# Substitutions at the interface of a nanobody and an Ignisphaera CHAD domain-containing protein

Target, a CHAD domain-containing protein from Ignisphaera (possibly a single domain of it): MIEQVNEVIKKLELAVNRHSMRVKQCKKALREYRRGAATDEDVRNSIAKLLRASKAIRKLLEQLNEYSHFDALDGEASERLHLLAFFISEVSVNEELELWHNILTDSNTIIGVEDLHAQLEHLEQLRQLAHKLFDKTKR

Starting nanobody (VHH): QVQLVESGGGLVQAEGSLRLSCLVSGDTFSSAVLGWYRQAPGKQREFVARILVGSFIFYADSVRGRFTISKDNSKKTLYLQMGSLQPEDTAVYYCRLIYKGDYWGQGTQVTVSS

Folding the sequences together gives this model.
């Protein structure tokens, strides 16, 4: 039980880092696309990887929010999870939202998200899950 | 099928205020990405303000602190409250709605005299 939660925390750390990397890769692909140095396919591929990384965080947050005995975690693990939850809600979600905002700001609509509305709803749910977890791990 | 109608434009003196409205037909308003753009004579259309889902709001640097975007889901209306207006804010202002499609209004003229 506690060992399983610690494994999910480690997976969450990796998923958060991967998501940050995918946001940066999307920004680079978009800059190169605007310069004519990258193709539509390059942008679509970078966005596809971002969408998967974003969903991976959500799945792990859902697993962690099902756990009911956070008081049983050692103080280091609880603090790591508290800081990760804060980082997700205040940094990860906002970085991805800013990417979508930047894509939409260009009058040439970027391709790569068939249903942007669904992705934005996903980000709102991600923030809510992270906020809930943050409250559960308060010290 | 989605129609957007802007109103509230006009002539105003520098440092004045205006409130733009965008009435949206259809049932997707509350879930849509909503925004304002503007186009000054001889320039490209530029972003002004945007509401993403929830309460995620973005502003262009040139209007931050002076303009406020808001919406009323019950009236299906997007607003842009513009304060401390300057002559460089003179433009045709367009609302934009994105929900499975990308829709633009006809625009409303805002003219700021010095």
């Amino acid at each position: 039980m506690i060992e399983q939660v610690n494994e999910v925390i480690k997976k969450l750390e990796l998923a958060v880092n991967r998501h940050s990397m995918r946001v940066k890769q999307c920004k680079k692909a978009l800059r190169e696309y605007r310069r004519g140095a990258a193709t539509d396919e390059d942008v679509r591929n970078s966005i596809a990887k971002l969408l998967r990384a974003s969903k991976a965080i959500r799945k792990l947050l859902e697993q962690l929010n099902e756990y009911s005995h956070f008081d049983a975690l050692d103080g280091e693990a609880s603090e790591r999870l508290h800081l990760l939850a804060f980082f997700i809600s205040e940094v990860s979600v906002n970085e991805e939202l800013e990417l979508w905002h930047n894509i939409l700001t260009d009058s040439n609509t970027i391709i790569g998200v068939e249903d942007l509305h669904a992705q934005l709803e996903h980000l709102e749910q991600l923030r809510q899950l992270a906020h809930k977890l943050f409250d559960k791990t308060k010290r | 099928q989605v129609q957007l109608v802007e109103s509230g434009g006009g002539l105003v003196q520098a440092e004045g205020s205006l409130r733009l409205s965008c009435l949206v037909s259809g049932d997707t308003f509350s879930s849509a990405v909503l925004g304002w753009y503007r186009q000054a004579p001889g320039k490209q259309r530029e972003f002004v303000a945007r509401i993403l889902v929830g309460s995620f709001i973005f502003y262009a640097d040139s209007v931050r602190g002076r303009f406020t975007i808001s919406k009323d889901n019950s009236k299906k209306t997007l607003y842009l409250q513009m304060g401390s207006l300057q002559p460089e804010d003179t433009a045709v202002y367009y609302c934009r709605l994105i929900y499975k499609g990308d829709y633009w209004g006809q625009g409303t003229q805002v003219t700021v005299s010095s």

The site comprised two helical stretches of the target, one bearing L97, E98, H101, L104 and T105 and the other L116, H117, L120, E121, E124 and R127, together with the intervening loop residues S107 to I110. Numbering is sequential along each chain and follows no antibody scheme.

All structures and changes in binding were computed, and none was measured experimentally. Each round started from the working design, the best obtained up to that point.

## CDR2 and CDR3 against the helices

Round 1 made L52P in CDR2, where the leucine lay against target L97 and L120. The substitution was predicted to destabilize the complex severely, and the variant could not be placed on the target with confidence. Proline probably removed a hydrophobic bridge between the helical stretches and may also have distorted the binder's backbone.

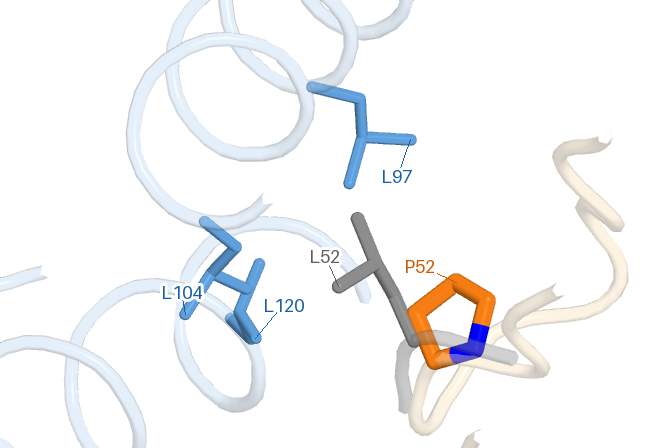
L52P is shown with the old side chain in gray, the new one in orange, and target L97, L104 and L120 in blue. The close-ups each come from a single predicted structure, whose polar contacts are dashed; the text follows the consensus of the predictions, so the two can differ.

Round 2 introduced I98Y at a CDR3 position that touched target L104. This was expected to help, and it entered the working design. The tyrosine kept that contact and also reached target I110 and L116, suggesting that its ring covered a hydrophobic patch that isoleucine was too short to span.

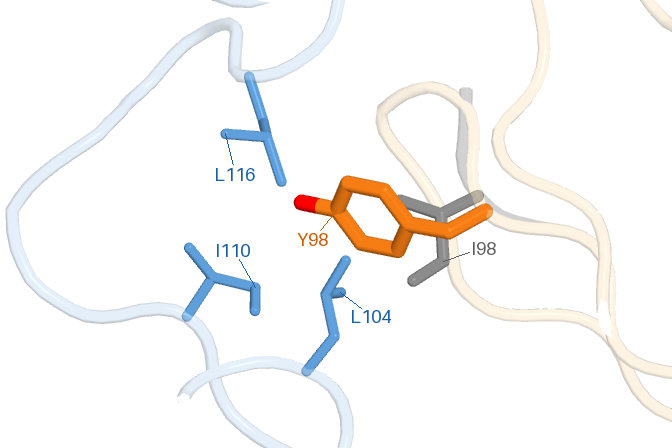
I98Y is shown with target L104, I110 and L116.

In round 3, F58N replaced a CDR2 phenylalanine resting on target L97, E98 and H101. A large destabilization was predicted, and no reliable binding arrangement emerged. A small, polar amide was presumably a poor replacement for a broad ring on this helical surface.

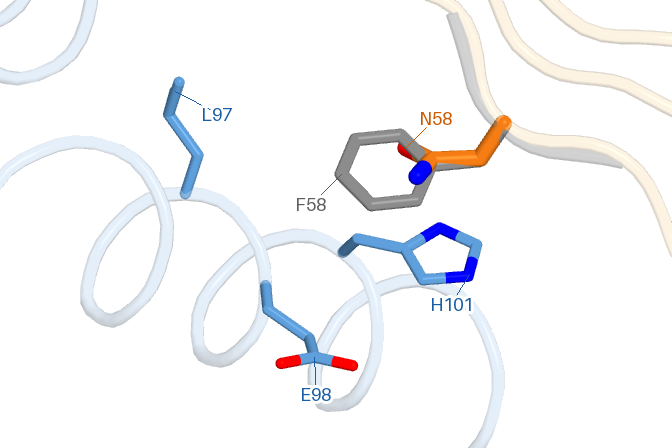
F58N is overlaid on the earlier design's pose, beside target L97, E98 and H101.

Round 4 combined F58L, at the same position, with R96L, which replaced a CDR3 arginine hydrogen-bonded to the backbone of target L104. The pair was expected to hurt greatly and left the binder's placement uncertain. Loss of the ring, the hydrogen bond or both could have been responsible.

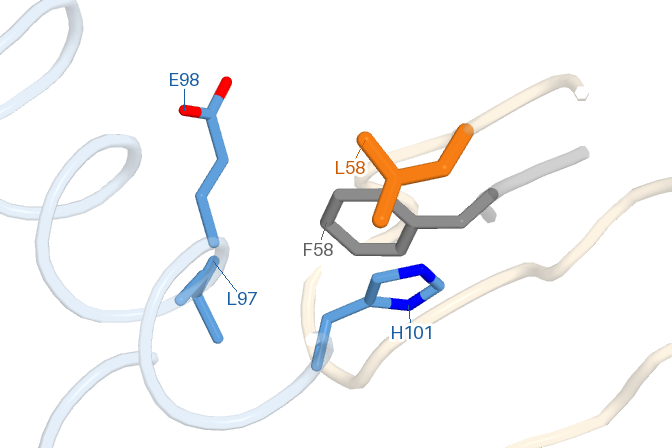
F58L is shown with target L97, E98 and H101.

## CDR1 and CDR2 around target H117 and H101

Round 5 paired S31N in CDR1 with V53I in CDR2. The serine made a backbone hydrogen bond with target H117, and the valine contacted target L120 and E121. Together the substitutions were predicted to stabilize the complex, and both were carried forward. The asparagine retained the bond and also lay against H117, while the isoleucine extended to target E124. Both slightly larger side chains appeared to add contact surface, but their contributions were not separated.

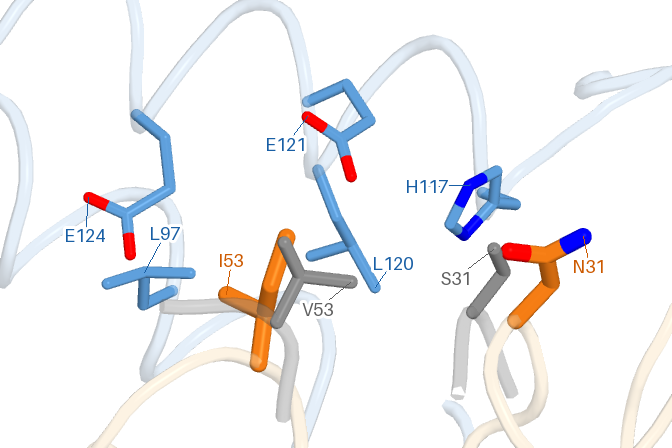
S31N and V53I are shown with target H117, L120, E121 and E124.

Round 6 tested F58L alone, with the phenylalanine now contacting target E98 and H101. The prediction was a strong destabilization, with no dependable pose. Because leucine is also hydrophobic, the position seemed to need the size or flat face of the ring. This substitution could by itself account for round 4, leaving the effect of R96L unknown.

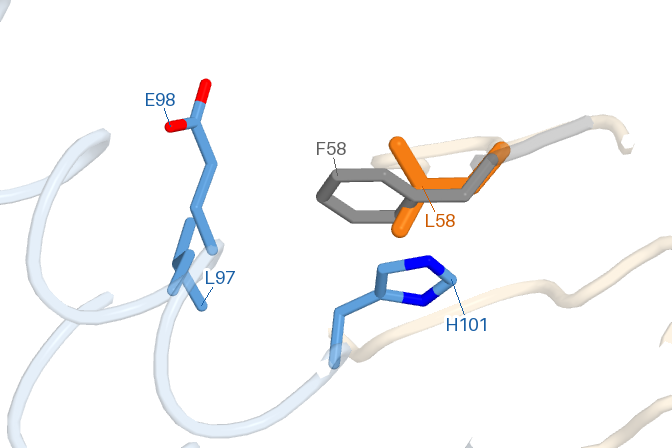
F58L is shown beside target L97, E98 and H101.

Round 7 made two CDR1 substitutions: N31S restored serine beside target H117, and V33N replaced a valine touching target L104. The combination was expected to hurt. The serine kept only the backbone bond, and the asparagine found no lasting partner; target L97 also exchanged its contact with binder L52 for one with binder F58. Reduced CDR1 packing was a plausible cause, although neither substitution could be singled out.

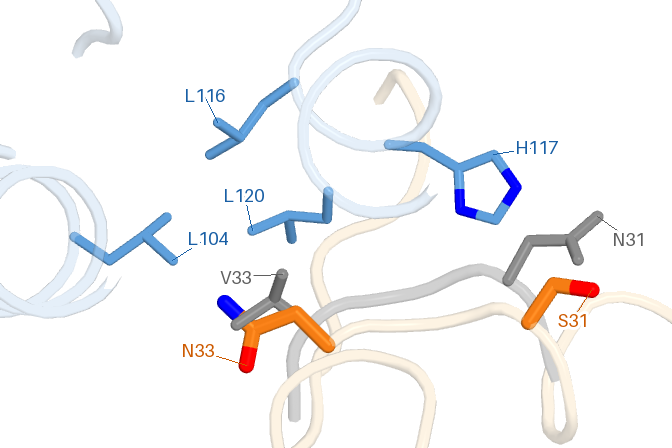
N31S and V33N are shown with target L104, L116, H117 and L120.

In round 8, F56Y added a hydroxyl to the CDR2 ring lying against target L97 and R127. Predicted stability was essentially unchanged, so the working design kept phenylalanine. Tyrosine preserved both contacts and formed a hydrogen bond to R127, which may only have compensated for bonds otherwise made with water.

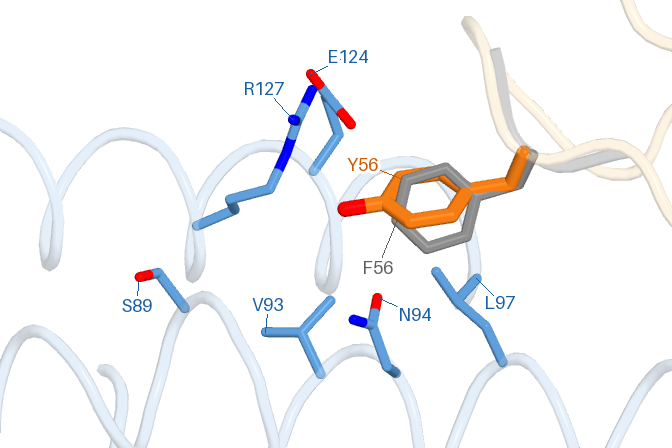
F56Y is shown with target V93, N94, L97, E124 and R127.

Round 9 introduced N31D where the asparagine touched target H117 and made a backbone hydrogen bond with it. The substitution was expected neither to help nor to hurt and was not retained. Aspartate made the same contacts, and binder F58 regained target L97. Shape appeared to matter more than charge for these similarly sized residues.

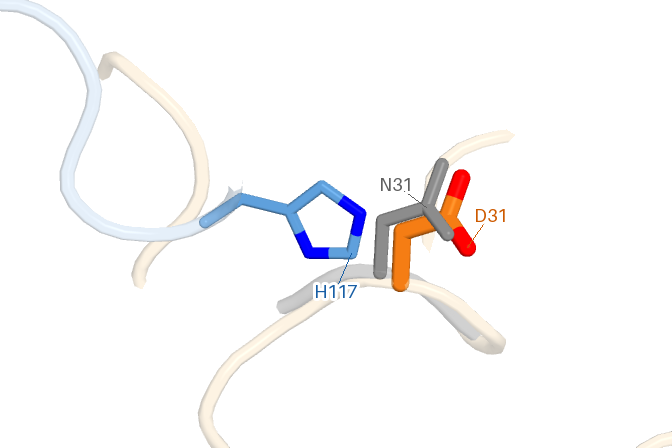
N31D is shown with target H117.

Round 10 joined N31L, again beside target H117, with R50S in CDR2. The arginine had hydrogen-bonded to target T105 and to both the side chain and backbone of target H101, while leaning on L104. The pair was predicted to destabilize the complex greatly, and no credible placement was found. Serine was probably too short to sustain that network, although the leucine may have contributed.

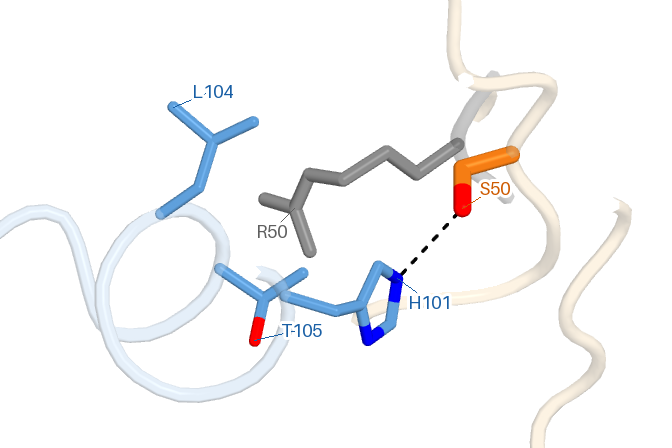
R50S is shown with target H101, L104 and T105.

Round 11 combined N31Y at the contact with target H117 and F56L at the contact with target L97 and R127. These were expected to hurt substantially. The tyrosine only grazed H117, and the leucine held L97 but lost R127. Binder K100 now touched target H117, while binder V33 parted from target L104. Excess bulk at position 31, reduced reach at position 56 or both may have loosened the fit.

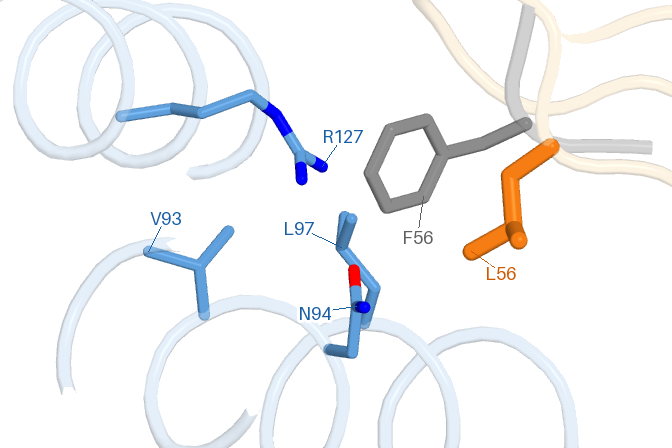
F56L is shown with target V93, N94, L97 and R127.

In round 12, R50F alone replaced the arginine that engaged target H101, L104 and T105. Severe destabilization was predicted, and the binding arrangement was unresolved. Phenylalanine offers bulk but no side-chain hydrogen-bond donors, which suggested that the arginine's polar bonds were important, in keeping with round 10.

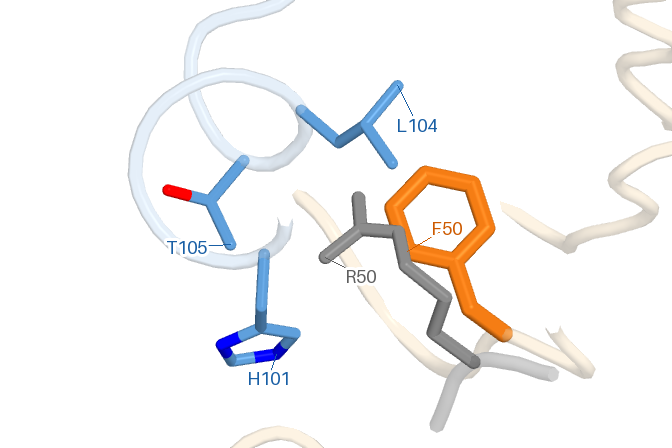
R50F is shown with target H101, L104 and T105.

## The target loop and its flanking helices

Round 13 made D102T in CDR3, where the aspartate had no persistent contact with the target. The substitution was predicted to stabilize the complex and joined the working design. Threonine lay against target N108 and hydrogen-bonded to its backbone. Binder R96 gained a bond to the backbone of target S107, and binder Y98 and F58 reached target T109 and L97, respectively, although binder Y99 lost target H117. A neutral residue, easier to withdraw from water than aspartate, may have let CDR3 settle against the loop.

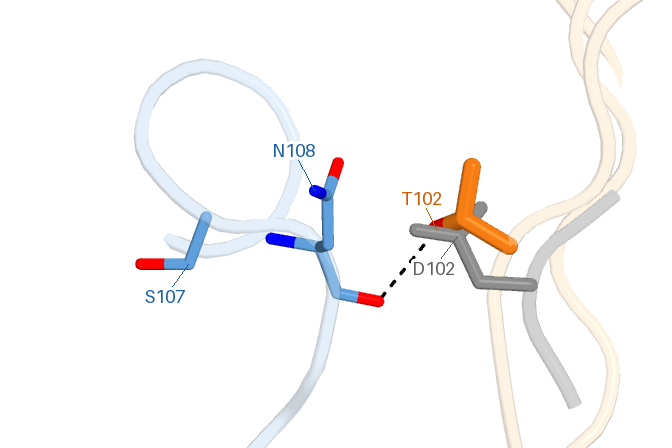
D102T is shown with target S107 and N108.

Round 14 introduced V33F and I53Y, replacing a valine on target L104 and an isoleucine on target L120, E121 and E124. The pair was expected to hurt considerably. The phenylalanine contacted target L116, H117 and L120 instead of L104, and the tyrosine added H117. However, binder N31 and framework residue Y37 lost their respective hydrogen bonds to target H117 and L104, and binder Y98 lost target T109. One or both rings probably gained contacts by displacing the binder from its earlier fit.

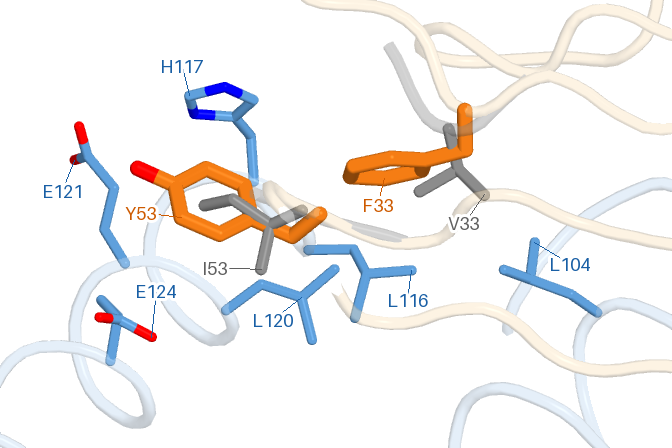
V33F and I53Y are shown with target L104, L116, H117, L120, E121 and E124.

Round 15 paired F56R with Y98H. The phenylalanine had touched target L97 and R127; the tyrosine had covered target L104, T109, I110 and L116 and bonded to the I110 backbone. The substitutions were predicted to destabilize the complex strongly. Arginine merely brushed target N94 and L97, and histidine lost T109 and the backbone bond. Binder Y99 regained target H117 and binder W104 bonded to target N108, but binder N31 lost a bond to H117, and binder I53 and F58 lost target E124 and L97, respectively. Repulsion from target R127 and the shorter reach of histidine were both possible causes.

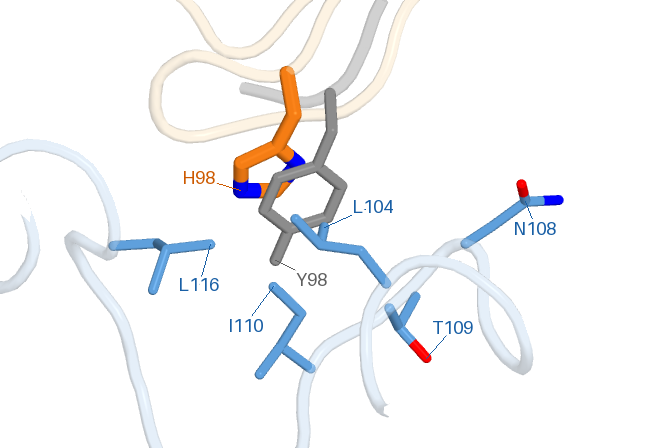
Y98H is shown with target L104, N108, T109, I110 and L116.

Round 16 combined F58N, at the contact with target L97, E98 and H101, and Y98F, which removed the hydroxyl from the tyrosine spanning target L104, T109, I110 and L116. This was expected to hurt severely, and no trustworthy pose resulted. F58N had been enough to do this in round 3, so the value of the hydroxyl remained undetermined.

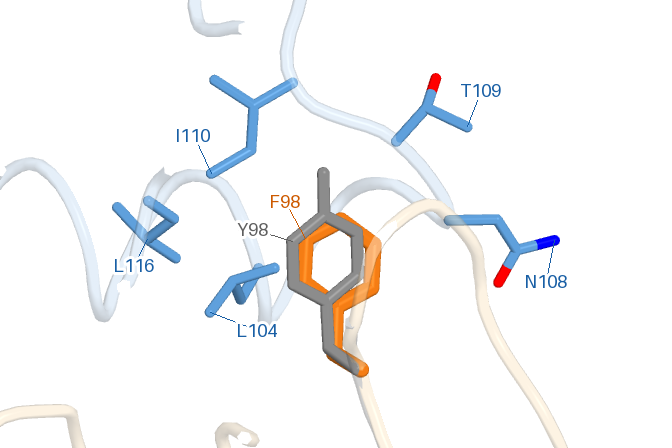
Y98F is overlaid on the earlier design's pose, beside target L104, N108, T109, I110 and L116.

## The interface as a whole

The best design was that of round 13, carrying S31N, V53I, I98Y and D102T. Its interface was modelled with confidence, and the complex was predicted to be far more stable than the starting one.

Final nanobody: QVQLVESGGGLVQAEGSLRLSCLVSGDTFSNAVLGWYRQAPGKQREFVARILIGSFIFYADSVRGRFTISKDNSKKTLYLQMGSLQPEDTAVYYCRLYYKGTYWGQGTQVTVSS

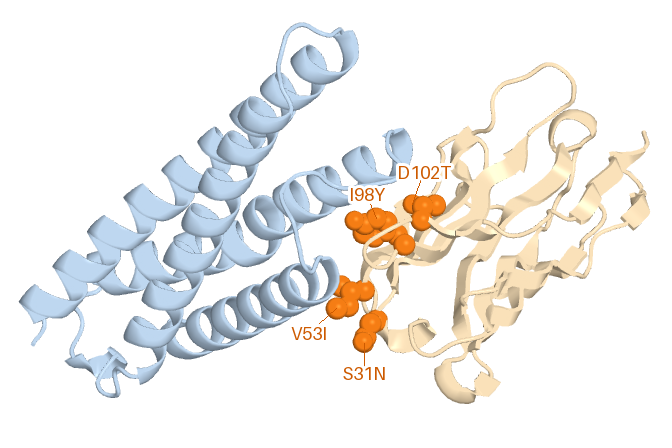
The final complex is shown with the target in pale blue, the binder in pale orange and the side chains that differ from the start as orange spheres.

The predictions favored a CDR2 core of leucine at 52 between target L97 and L120, arginine at 50 bonding to target H101 and T105, and an aromatic ring at 58 beside H101. Framework residues Y37 and F47, never varied, contacted the same region. In CDR3, they favored tyrosine at 98 across the hydrophobic patch and a small, neutral hydrogen-bonding residue at 102, with binder R96 also engaging the target backbone. Binder position 56 accepted phenylalanine or tyrosine, and position 31 asparagine or aspartate, alongside compact hydrophobic residues at 33 and 53.

The predictions argued most directly against proline at 52, phenylalanine at 50, and asparagine or leucine at 58. On the weaker evidence of paired substitutions, they also disfavored aromatic bulk at 31, 33 and 53, a polar residue at 33, a nonaromatic residue at 56 and histidine at 98. Added contacts did not ensure a predicted gain, particularly when established hydrogen bonds were lost in exchange.